# Changing an antibody Fv against a DUF1364 domain-containing protein

The target is a DUF1364 domain-containing protein: MVNLRKEARGRECQVRIYGVCNGNPETTVLAHYRMAGICGTGMKPDDLIGAWACSDCHAEIDRRTHNLDNKDARLYHLEGVIRTQAILLKEGKIKP

The starting Fv, numbered sequentially along each chain: VH: QVQLQESGPGLVKPSQTLSLTCSFSGFTSVGDYRDLGWIRQPSGKGLEWLAYINDFDRTAYNPSLKSRLTISKDTSKNQVSLKITSVTAADTAVYFCARDLPFGIDYWGQGTLVTVSS VL: DIQMTQSTSSLSASVGDRVTITCRASQRANKNIAWYQQKPGKAVKLLIYYASSLQSGVPSRFSGSGSGTDYTLTISSLQQEDFATYFCQQLRTSTSTFGQGTKLEIK

Predicted complex (target, then binder):
């Protein structure tokens, strides 16, 4: 029903890494949080486990850039997931 | 619209603790940035970043002042507070509350002057 | 710590001039640089973020550029209301620092 990947377009970055974030909502994508048993494509439960990330924060959490150690990058990604889900819930775009 | 208003004691004696409060409003959605911080400016001098606190209650402090600083937040009262212990004349400054984003500080309070004097 | 240096403390110019204010970081800042305008009696205003992105509501005569350690703020045609002190800030680390400021005085 709701296309969560399309919803990321134009949204403010929720990953918010100091020294990385570019603040440009035009670059925002849905960045899936990767872990065993969660692999996301399309409008599926895995799209719920993702963060709105600007292009530079996305590169960092995907480990294409290495400003943070791995634990901190994964923490910022998870914070981004929680913030993104909270917004979608408040806006009624996902339901419990 | 985001609004920030500082409140402070005006005058503090040396060796005492300086306490500042910032009232914030205009955060209209759960997605609004809520990272709040403090910056100070001694008379005729530059800006010095002090501390911030984010929406997960993680804090960061200016390393040169860290042992004397405590930032805290009371979301039920829409307030953020800063304490500076053991003040000296060097702590005399205008203190600004601010929204502190990863790419810049987009809202600043008007500032409150604190003078440390006998 | 990354130190920010604004080597010029004050600068005089006339209305209509092109003005450039410079800021140097002690190590690479990776374009995580913001610029601010401070006027007496007014709240500090964010002008530029991420080295070159213009903040909403800021006139297009303001622009930023730079990379690595060297960054500039440019006012393409100085207006009377641009008399102010201008600060750069590095946000490369979560414990950010500011330059000393450049006071722009109108001749």
């Amino acid at each position: 029903m709701v296309n969560l990947r399309k919803e990321a377009r134009g949204r403010e970055c929720q990953v918010r890494i100091y020294g990385v974030c570019n603040g440009n909502p035009e670059t925002t994508v849905l960045a899936h949080y990767r872990m065993a048993g969660i692999c996301g494509t399309g409008m599926k439960p895995d799209d719920l486990i993702g963060a709105w990330a600007c292009s530079d924060c996305h590169a960092e959490i995907d480990r294409r850039t290495h400003n943070l150690d791995n634990k901190d990058a994964r923490l910022y990604h998870l914070e981004g997931v929680i913030r993104t889900q909270a917004i979608l819930l408040k806006e009624g775009k996902i339901k419990p | 619209q985001v609004q920030l208003q500082e409140s402070g004691p005006g005058l503090v004696k040396p060796s005492q603790t300086l306490s500042l409060t910032c009232s914030f409003s205009g955060f209209t959605s759960v997605g609004d940035y809520r990272d709040l911080g403090w910056i100070r400016q001694p008379s005729g001098k530059g800006l010095e970043w002090l501390a911030y606190i984010n929406d997960f209650d993680r804090t960061a402090y200016n390393p040169s002042l860290k042992s004397r600083l405590t930032i805290s937040k009371d979301t039920s009262k829409n307030q953020v507070s800063l304490k500076i212990t053991s003040v000296t004349a060097a702590d005399t400054a205008v203190y600004f509350c601010a929204r502190d984003l990863p790419f810049g500080i987009d809202y600043w309070g008007q500032g409150t002057l604190v003078t440390v004097s006998s | 710590d990354i130190q920010m240096t604004q080597s010029t403390s004050s600068l005089s110019a006339s209305v209509g001039d092109r003005v450039t204010i410079t800021c140097r970081a002690s190590q690479r800042a990776n374009k995580n640089i913001a610029w601010y305008q401070q006027k007496p009696g007014k709240a500090v205003k964010l002008l530029i973020y991420y080295a070159s992105s213009l903040q909403s509501g800021v006139p297009s005569r303001f622009s930023g550029s730079g990379s690595g350690t060297d960054y500039t703020l440019t006012i393409s045609s100085l207006q009377q209301e641009d008399f102010a002190t201008y600060f750069c800030q590095q946000l490369r680390t979560s414990t950010s620092t500011f330059g000393q400021g450049t006071k722009l005085e109108i001749k």

Every structure and outcome here comes from computational prediction of the interface, not from measurement.

## Round 1: heavy-chain V30A, light-chain Y50F/L91R

Problem: What is the expected binding outcome of these changes?

Solution: Probably unchanged binding, so the starting design remains the baseline. Heavy-chain A30 loses most of valine's packing against target A86 and K90. Light-chain F50 lacks the hydroxyl that bonds to target D56, while light-chain R91 keeps the backbone hydrogen bond to target G19.

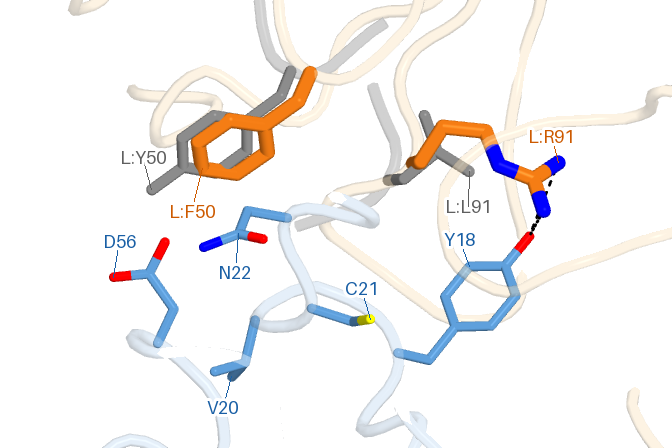
Light-chain Y50F/L91R near target Y18, N22 and D56, with old side chains gray, new ones orange and target residues blue. Only one of the repeated predictions is pictured each time, with dashes for its possible hydrogen bonds; the text follows the consensus of the predictions, so the two can differ.

## Round 2: heavy-chain V30I/I105T, light-chain N32Q

Problem: How would you characterise their impact on the bound state?

Solution: The modelled bound state is essentially unaltered. Heavy-chain I30 still meets target A86, light-chain Q32 still rests on target G19, and heavy-chain position 105 makes no lasting contact either way. The baseline stays.

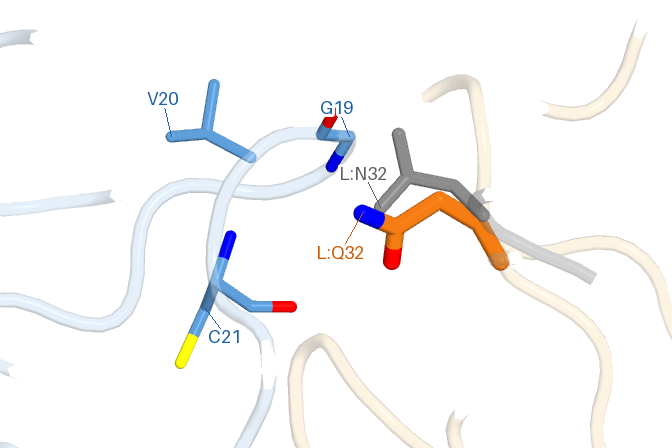
Light-chain N32Q beside target G19, V20 and C21.

## Round 3: heavy-chain D35K/F56Y, light-chain T93S

Problem: Is this variant predicted to bind the target more strongly?

Solution: No, it is predicted to bind far more weakly, and it cannot be placed reliably enough to read new contacts. In the baseline, heavy-chain D35 and light-chain T93 graze target Y18, while heavy-chain F56 lies against target E79, I82 and R83. The charge reversal or the added hydroxyl could be responsible.

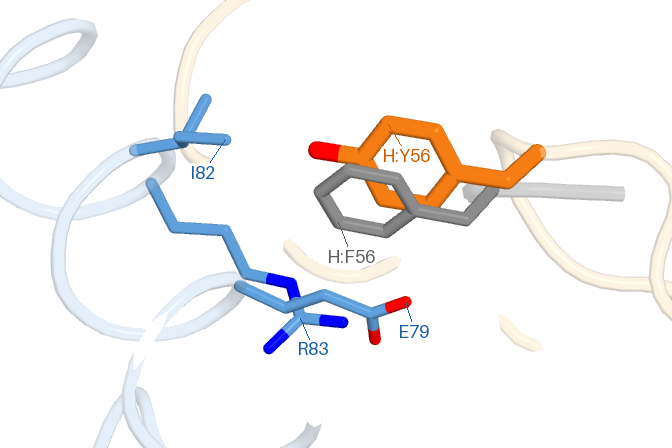
Heavy-chain F56Y with target E79, I82 and R83.

## Round 4: heavy-chain Y52F/R58Y/P102D

Problem: What binding outcome do you expect here?

Solution: Probably greatly diminished binding, with no dependable pose. In the baseline, heavy-chain Y52 touches target Y18, heavy-chain R58 forms a salt bridge with target E79, and heavy-chain P102 nestles against target R16, Y18 and C21. Removing the bridge and putting a charge in proline's snug site are both plausible costs.

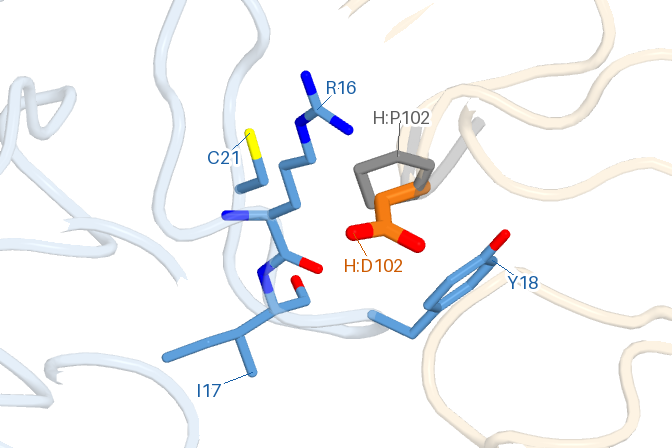
Heavy-chain P102D, laid onto the baseline pose, with target R16, I17, Y18 and C21.

## Round 5: heavy-chain G31I/D32E

Problem: How does this pair affect the bound state?

Solution: Its predicted stability is about the same, and the baseline stays. Heavy-chain I31 loses glycine's backbone hydrogen bond to target R16. New salt bridges may compensate: the longer heavy-chain E32 reaches target K90, and heavy-chain D35 pairs with target R16.

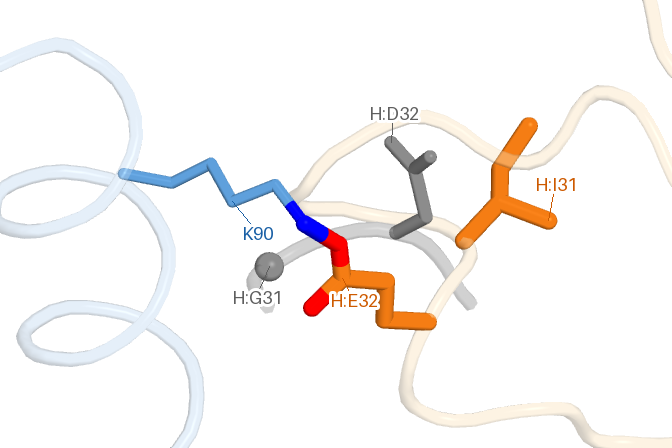
Heavy-chain G31I/D32E near target K90, with the old binder laid onto the new pose.

## Round 6: heavy-chain F56N, light-chain N32I

Problem: Is this variant predicted to bind more strongly?

Solution: No, it appears comparable and is not kept. Heavy-chain N56 trades the ring's packing on target I82 and R83 for a hydrogen bond to target E79. Light-chain I32 touches target V20 as well as G19, so gains and losses may cancel.

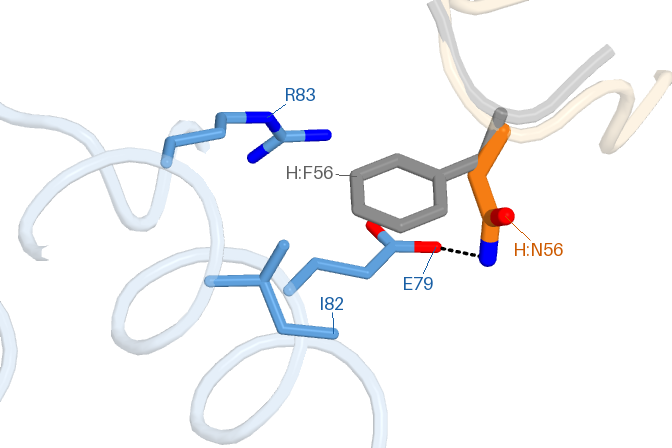
Heavy-chain F56N beside target E79, I82 and R83.

## Round 7: heavy-chain Y33L/D35Y/F56Y

Problem: What is the expected binding outcome of this trio?

Solution: Probably much diminished binding. Heavy-chain L33 loses tyrosine's contact with target E12 and its hydrogen bond to the target C13 backbone, and heavy-chain Y56 loses target I82. These losses may outweigh the new contacts of the bulky heavy-chain Y35 with target Y18 and R83.

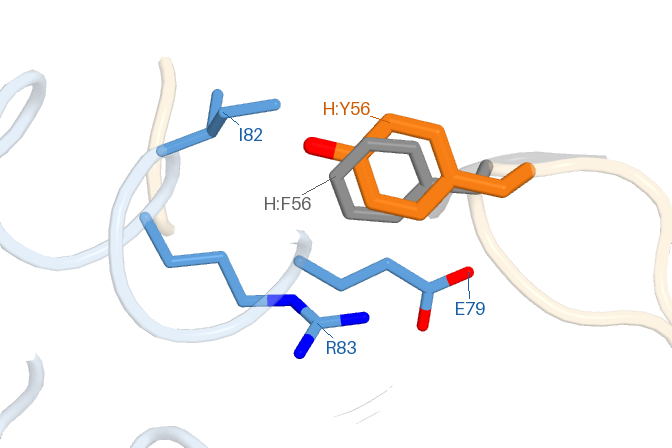
Heavy-chain F56Y near target E79, I82 and R83.

## Round 8: heavy-chain N54S, light-chain N32R

Problem: How would you characterise this pair's impact on the bound state?

Solution: The bound state is predicted to be stabilised, and both changes enter the baseline. Where asparagine only rests on target G19, light-chain R32 hydrogen-bonds to the backbone of target G19 and V20 and forms a salt bridge with target D56. Arginine's reach and charge plausibly help, though heavy-chain S54, which gives up faint contacts with target E79 and R83, may also contribute.

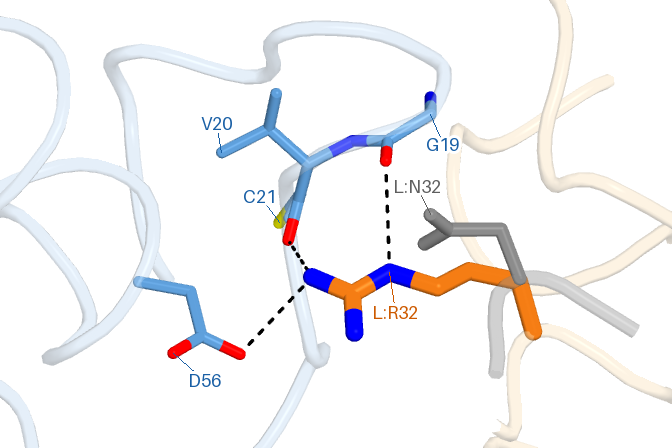
Light-chain N32R with target G19, V20 and D56.

## Round 9: heavy-chain G31I/D55T/F56Y

Problem: Is stronger binding predicted for this variant?

Solution: No, predicted binding is far weaker. Neutral heavy-chain T55 cannot replace aspartate's salt bridges to target R16 and R83. Heavy-chain I31 also loses target R16, and heavy-chain Y56 keeps only target E79. Since G31I is tolerated in round 5, the other two changes are likelier causes.

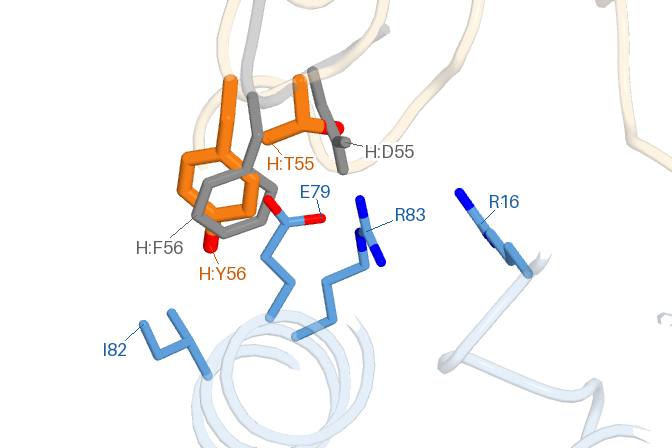
Heavy-chain D55T/F56Y with target R16, E79, I82 and R83.

## Round 10: heavy-chain V30D/Y52Q/L101V

Problem: What should we expect these changes to do to binding?

Solution: Probably little, and the baseline stays. Heavy-chain D30 gives up packing on target A86 and K90, and neighbouring G31 loses its bond to target R16. Heavy-chain Q52 may compensate by hydrogen-bonding to target Y18, which heavy-chain V101, like leucine, only brushes.

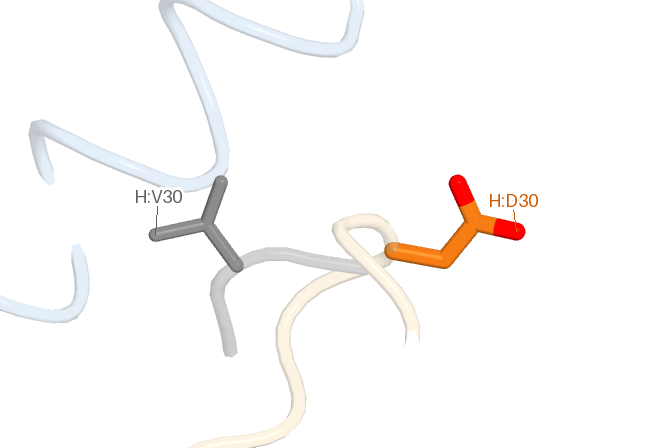
Heavy-chain V30D, with the old binder laid onto the new pose and no target residue close enough to draw.

## Round 11: heavy-chain Y52F/F103L

Problem: What is their impact on the bound state?

Solution: Its computed stability is essentially unaltered, so neither is kept. Heavy-chain F52 still lies against target Y18, suggesting that the hydroxyl is dispensable. Heavy-chain L103 preserves the contact with target G23 and adds target N22.

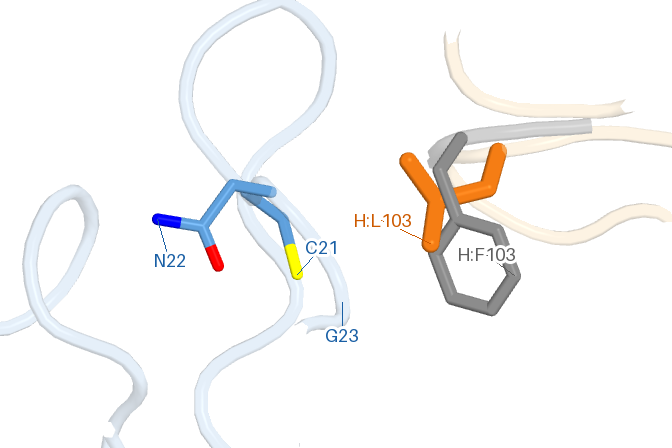
Heavy-chain F103L beside target C21, N22 and G23.

## Round 12: heavy-chain R34T/D35K/Y52M

Problem: Is this variant predicted to hold the target more tightly?

Solution: No, it is expected to bind more weakly. Heavy-chain K35 touches target Y18 without aspartate's hydrogen bond, and heavy-chain M52 loses that ring altogether. Heavy-chain T34, like arginine, only skims target R16, so a looser hold on target Y18 seems the likelier cause.

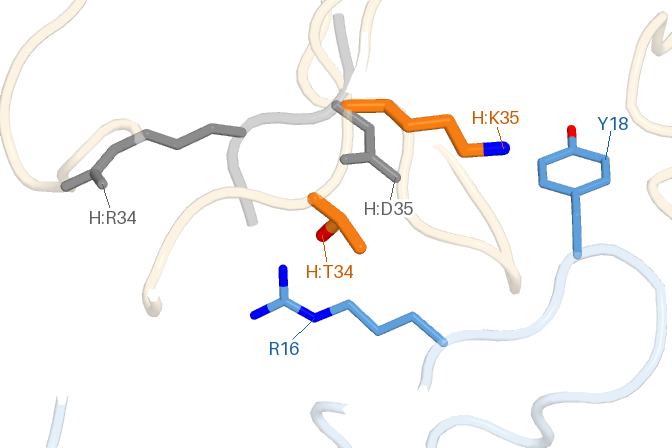
Heavy-chain R34T/D35K with target R16 and Y18.

## Round 13: heavy-chain D57G/F103Q, light-chain L91I

Problem: What is the expected binding outcome of this combination?

Solution: Probably improved binding, and all three join the baseline. Light-chain I91 exchanges a backbone bond to target G19 for packing against target Y18, and light-chain T93 gains target L68. Heavy-chain Q103 makes less contact with target G23 than phenylalanine does, and heavy-chain position 57 has no steady contact either way. The new nonpolar packing may help, but no change is isolated.

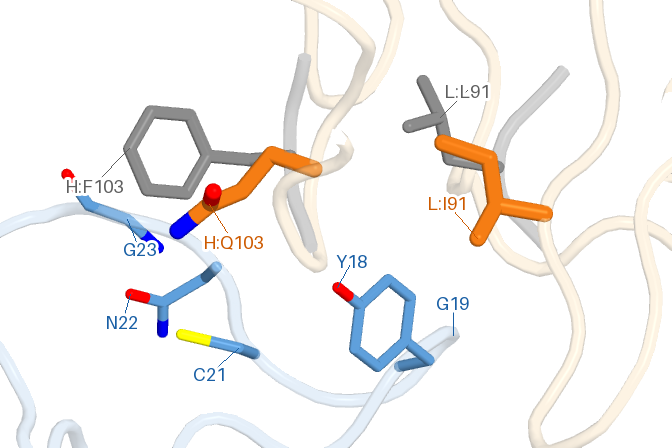
Heavy-chain F103Q and light-chain L91I along target Y18, G19 and G23.

## Round 14: heavy-chain G31Y/D55N

Problem: How would you describe their effect on the bound state?

Solution: The modelled bound state is destabilised. Heavy-chain N55 keeps aspartate's shape but loses the salt bridges to target R16 and R83, suggesting, with round 9, that the charge matters. Heavy-chain Y31 may share the blame: it meets target A86 instead of bonding to target R16, while heavy-chain V30 loses target I87 and K90.

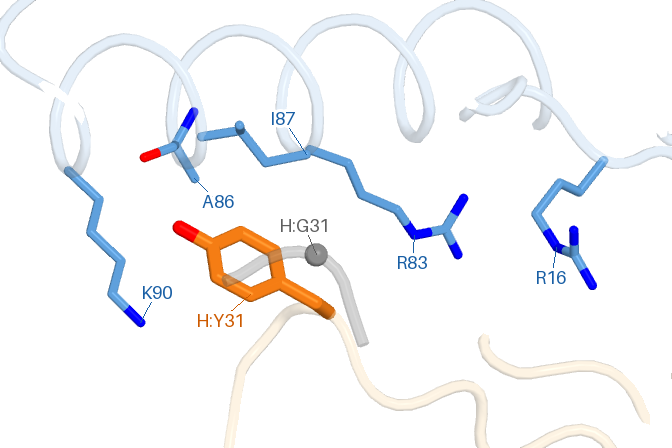
Heavy-chain G31Y among target R16, R83, A86, I87 and K90.

## Round 15: heavy-chain V30A, light-chain I91N

Problem: Is this variant predicted to bind more strongly?

Solution: No, the prediction is weaker binding. Heavy-chain A30 loses valine's packing on target I87 and K90. Light-chain N91 regains the backbone bond to target G19 but leaves target Y18, and light-chain T93 loses target L68. V30A is tolerated in round 1, which tentatively points to the lost isoleucine.

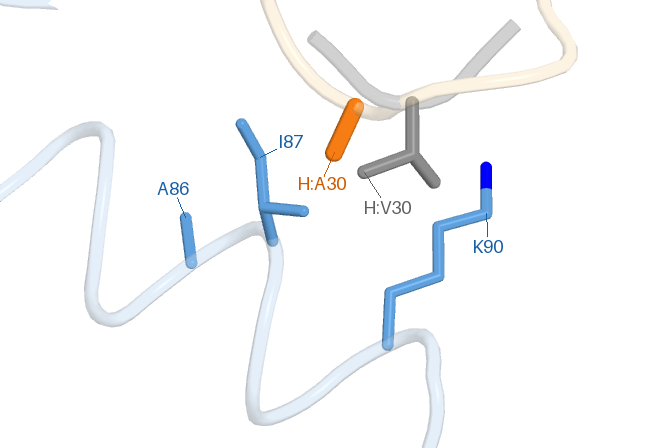
Heavy-chain V30A beside target A86, I87 and K90.

## Round 16: heavy-chain A60L/Q103F, light-chain R32N

Problem: What binding outcome would you expect from these three?

Solution: Probably improved binding, and this becomes the baseline. Heavy-chain L60 reaches target Y18, which alanine does not, and heavy-chain W49 and D100 replace D35 as that tyrosine's hydrogen-bond partners. The restored heavy-chain F103 covers target C21 and G23. Light-chain N32 keeps a bond to target G19 but surrenders the bridge to target D56, a loss that closer packing around target Y18 may outweigh.

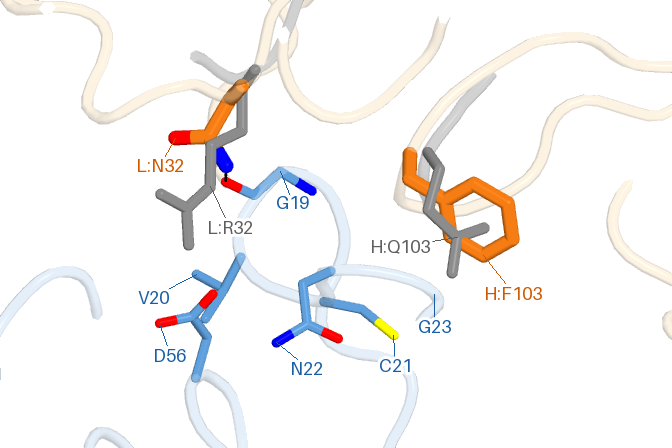
Light-chain R32N and heavy-chain Q103F with target G19, C21, G23 and D56.

## Round 17: heavy-chain G31Y/D100G, light-chain S96G

Problem: How would you characterise their impact on the bound state?

Solution: It is predicted to be strongly destabilised. Lacking a side chain, heavy-chain G100 loses both packing and a hydrogen bond with target Y18, and light-chain G96 loses a faint contact there. Heavy-chain Y31 again forfeits the bond to target R16 and seems to displace heavy-chain V30 from target A86, I87 and K90.

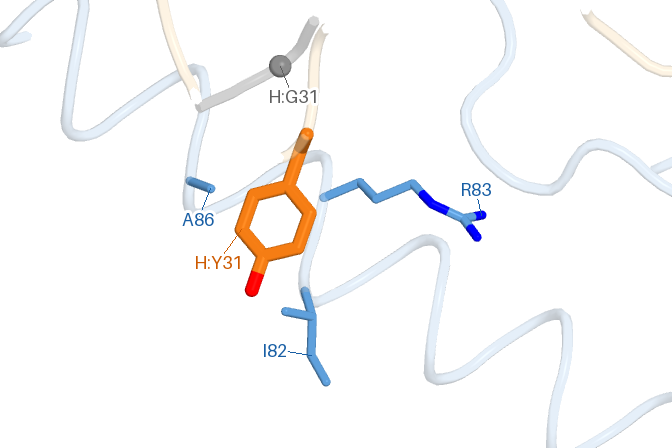
Heavy-chain G31Y near target I82, R83 and A86, with the old binder laid onto the new pose.

## The resulting design and what the target wants

The best design is that of round 16, predicted to bind far better than the start through a confidently modelled interface. It carries heavy-chain N54S/D57G/A60L and light-chain L91I, although contacts do not explain any benefit from N54S or D57G.

Its sequence: VH: QVQLQESGPGLVKPSQTLSLTCSFSGFTSVGDYRDLGWIRQPSGKGLEWLAYISDFGRTLYNPSLKSRLTISKDTSKNQVSLKITSVTAADTAVYFCARDLPFGIDYWGQGTLVTVSS VL: DIQMTQSTSSLSASVGDRVTITCRASQRANKNIAWYQQKPGKAVKLLIYYASSLQSGVPSRFSGSGSGTDYTLTISSLQQEDFATYFCQQIRTSTSTFGQGTKLEIK

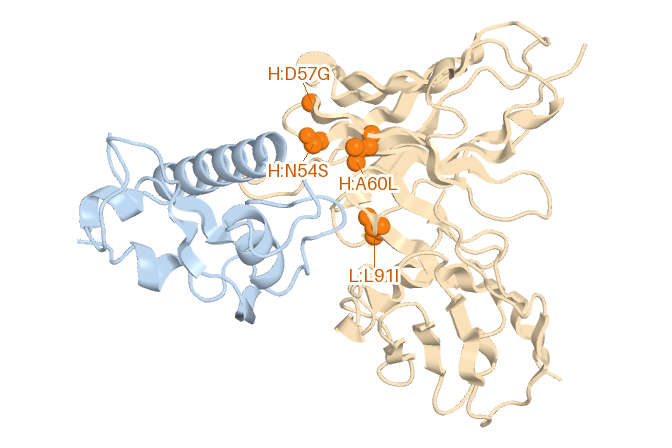
The final complex, with the target pale blue, the binder pale orange and side chains that differ from the start as orange spheres.

The predictions favor enclosing Y18 in the target's loop, with nonpolar packing from heavy-chain Y52, L60 and P102 and light-chain I91, and hydrogen bonds from heavy-chain W49 and D100. They also favor complementary charges: heavy-chain D55 between target R16 and R83, and heavy-chain R58 opposite target E79. Heavy-chain G31 and Y33 add hydrogen bonds to target R16 and E12, while hydrophobic heavy-chain V30 and F56 lie along the target's helix.

Heavy-chain positions 30, 52 and 103 and light-chain position 32 appear to accept several side chains. The predictions argue against removing the acid at heavy-chain 35, 55 or 100, placing tyrosine at heavy-chain 31 or 56, or trading light-chain I91 for asparagine, though each of these is seen only alongside other changes.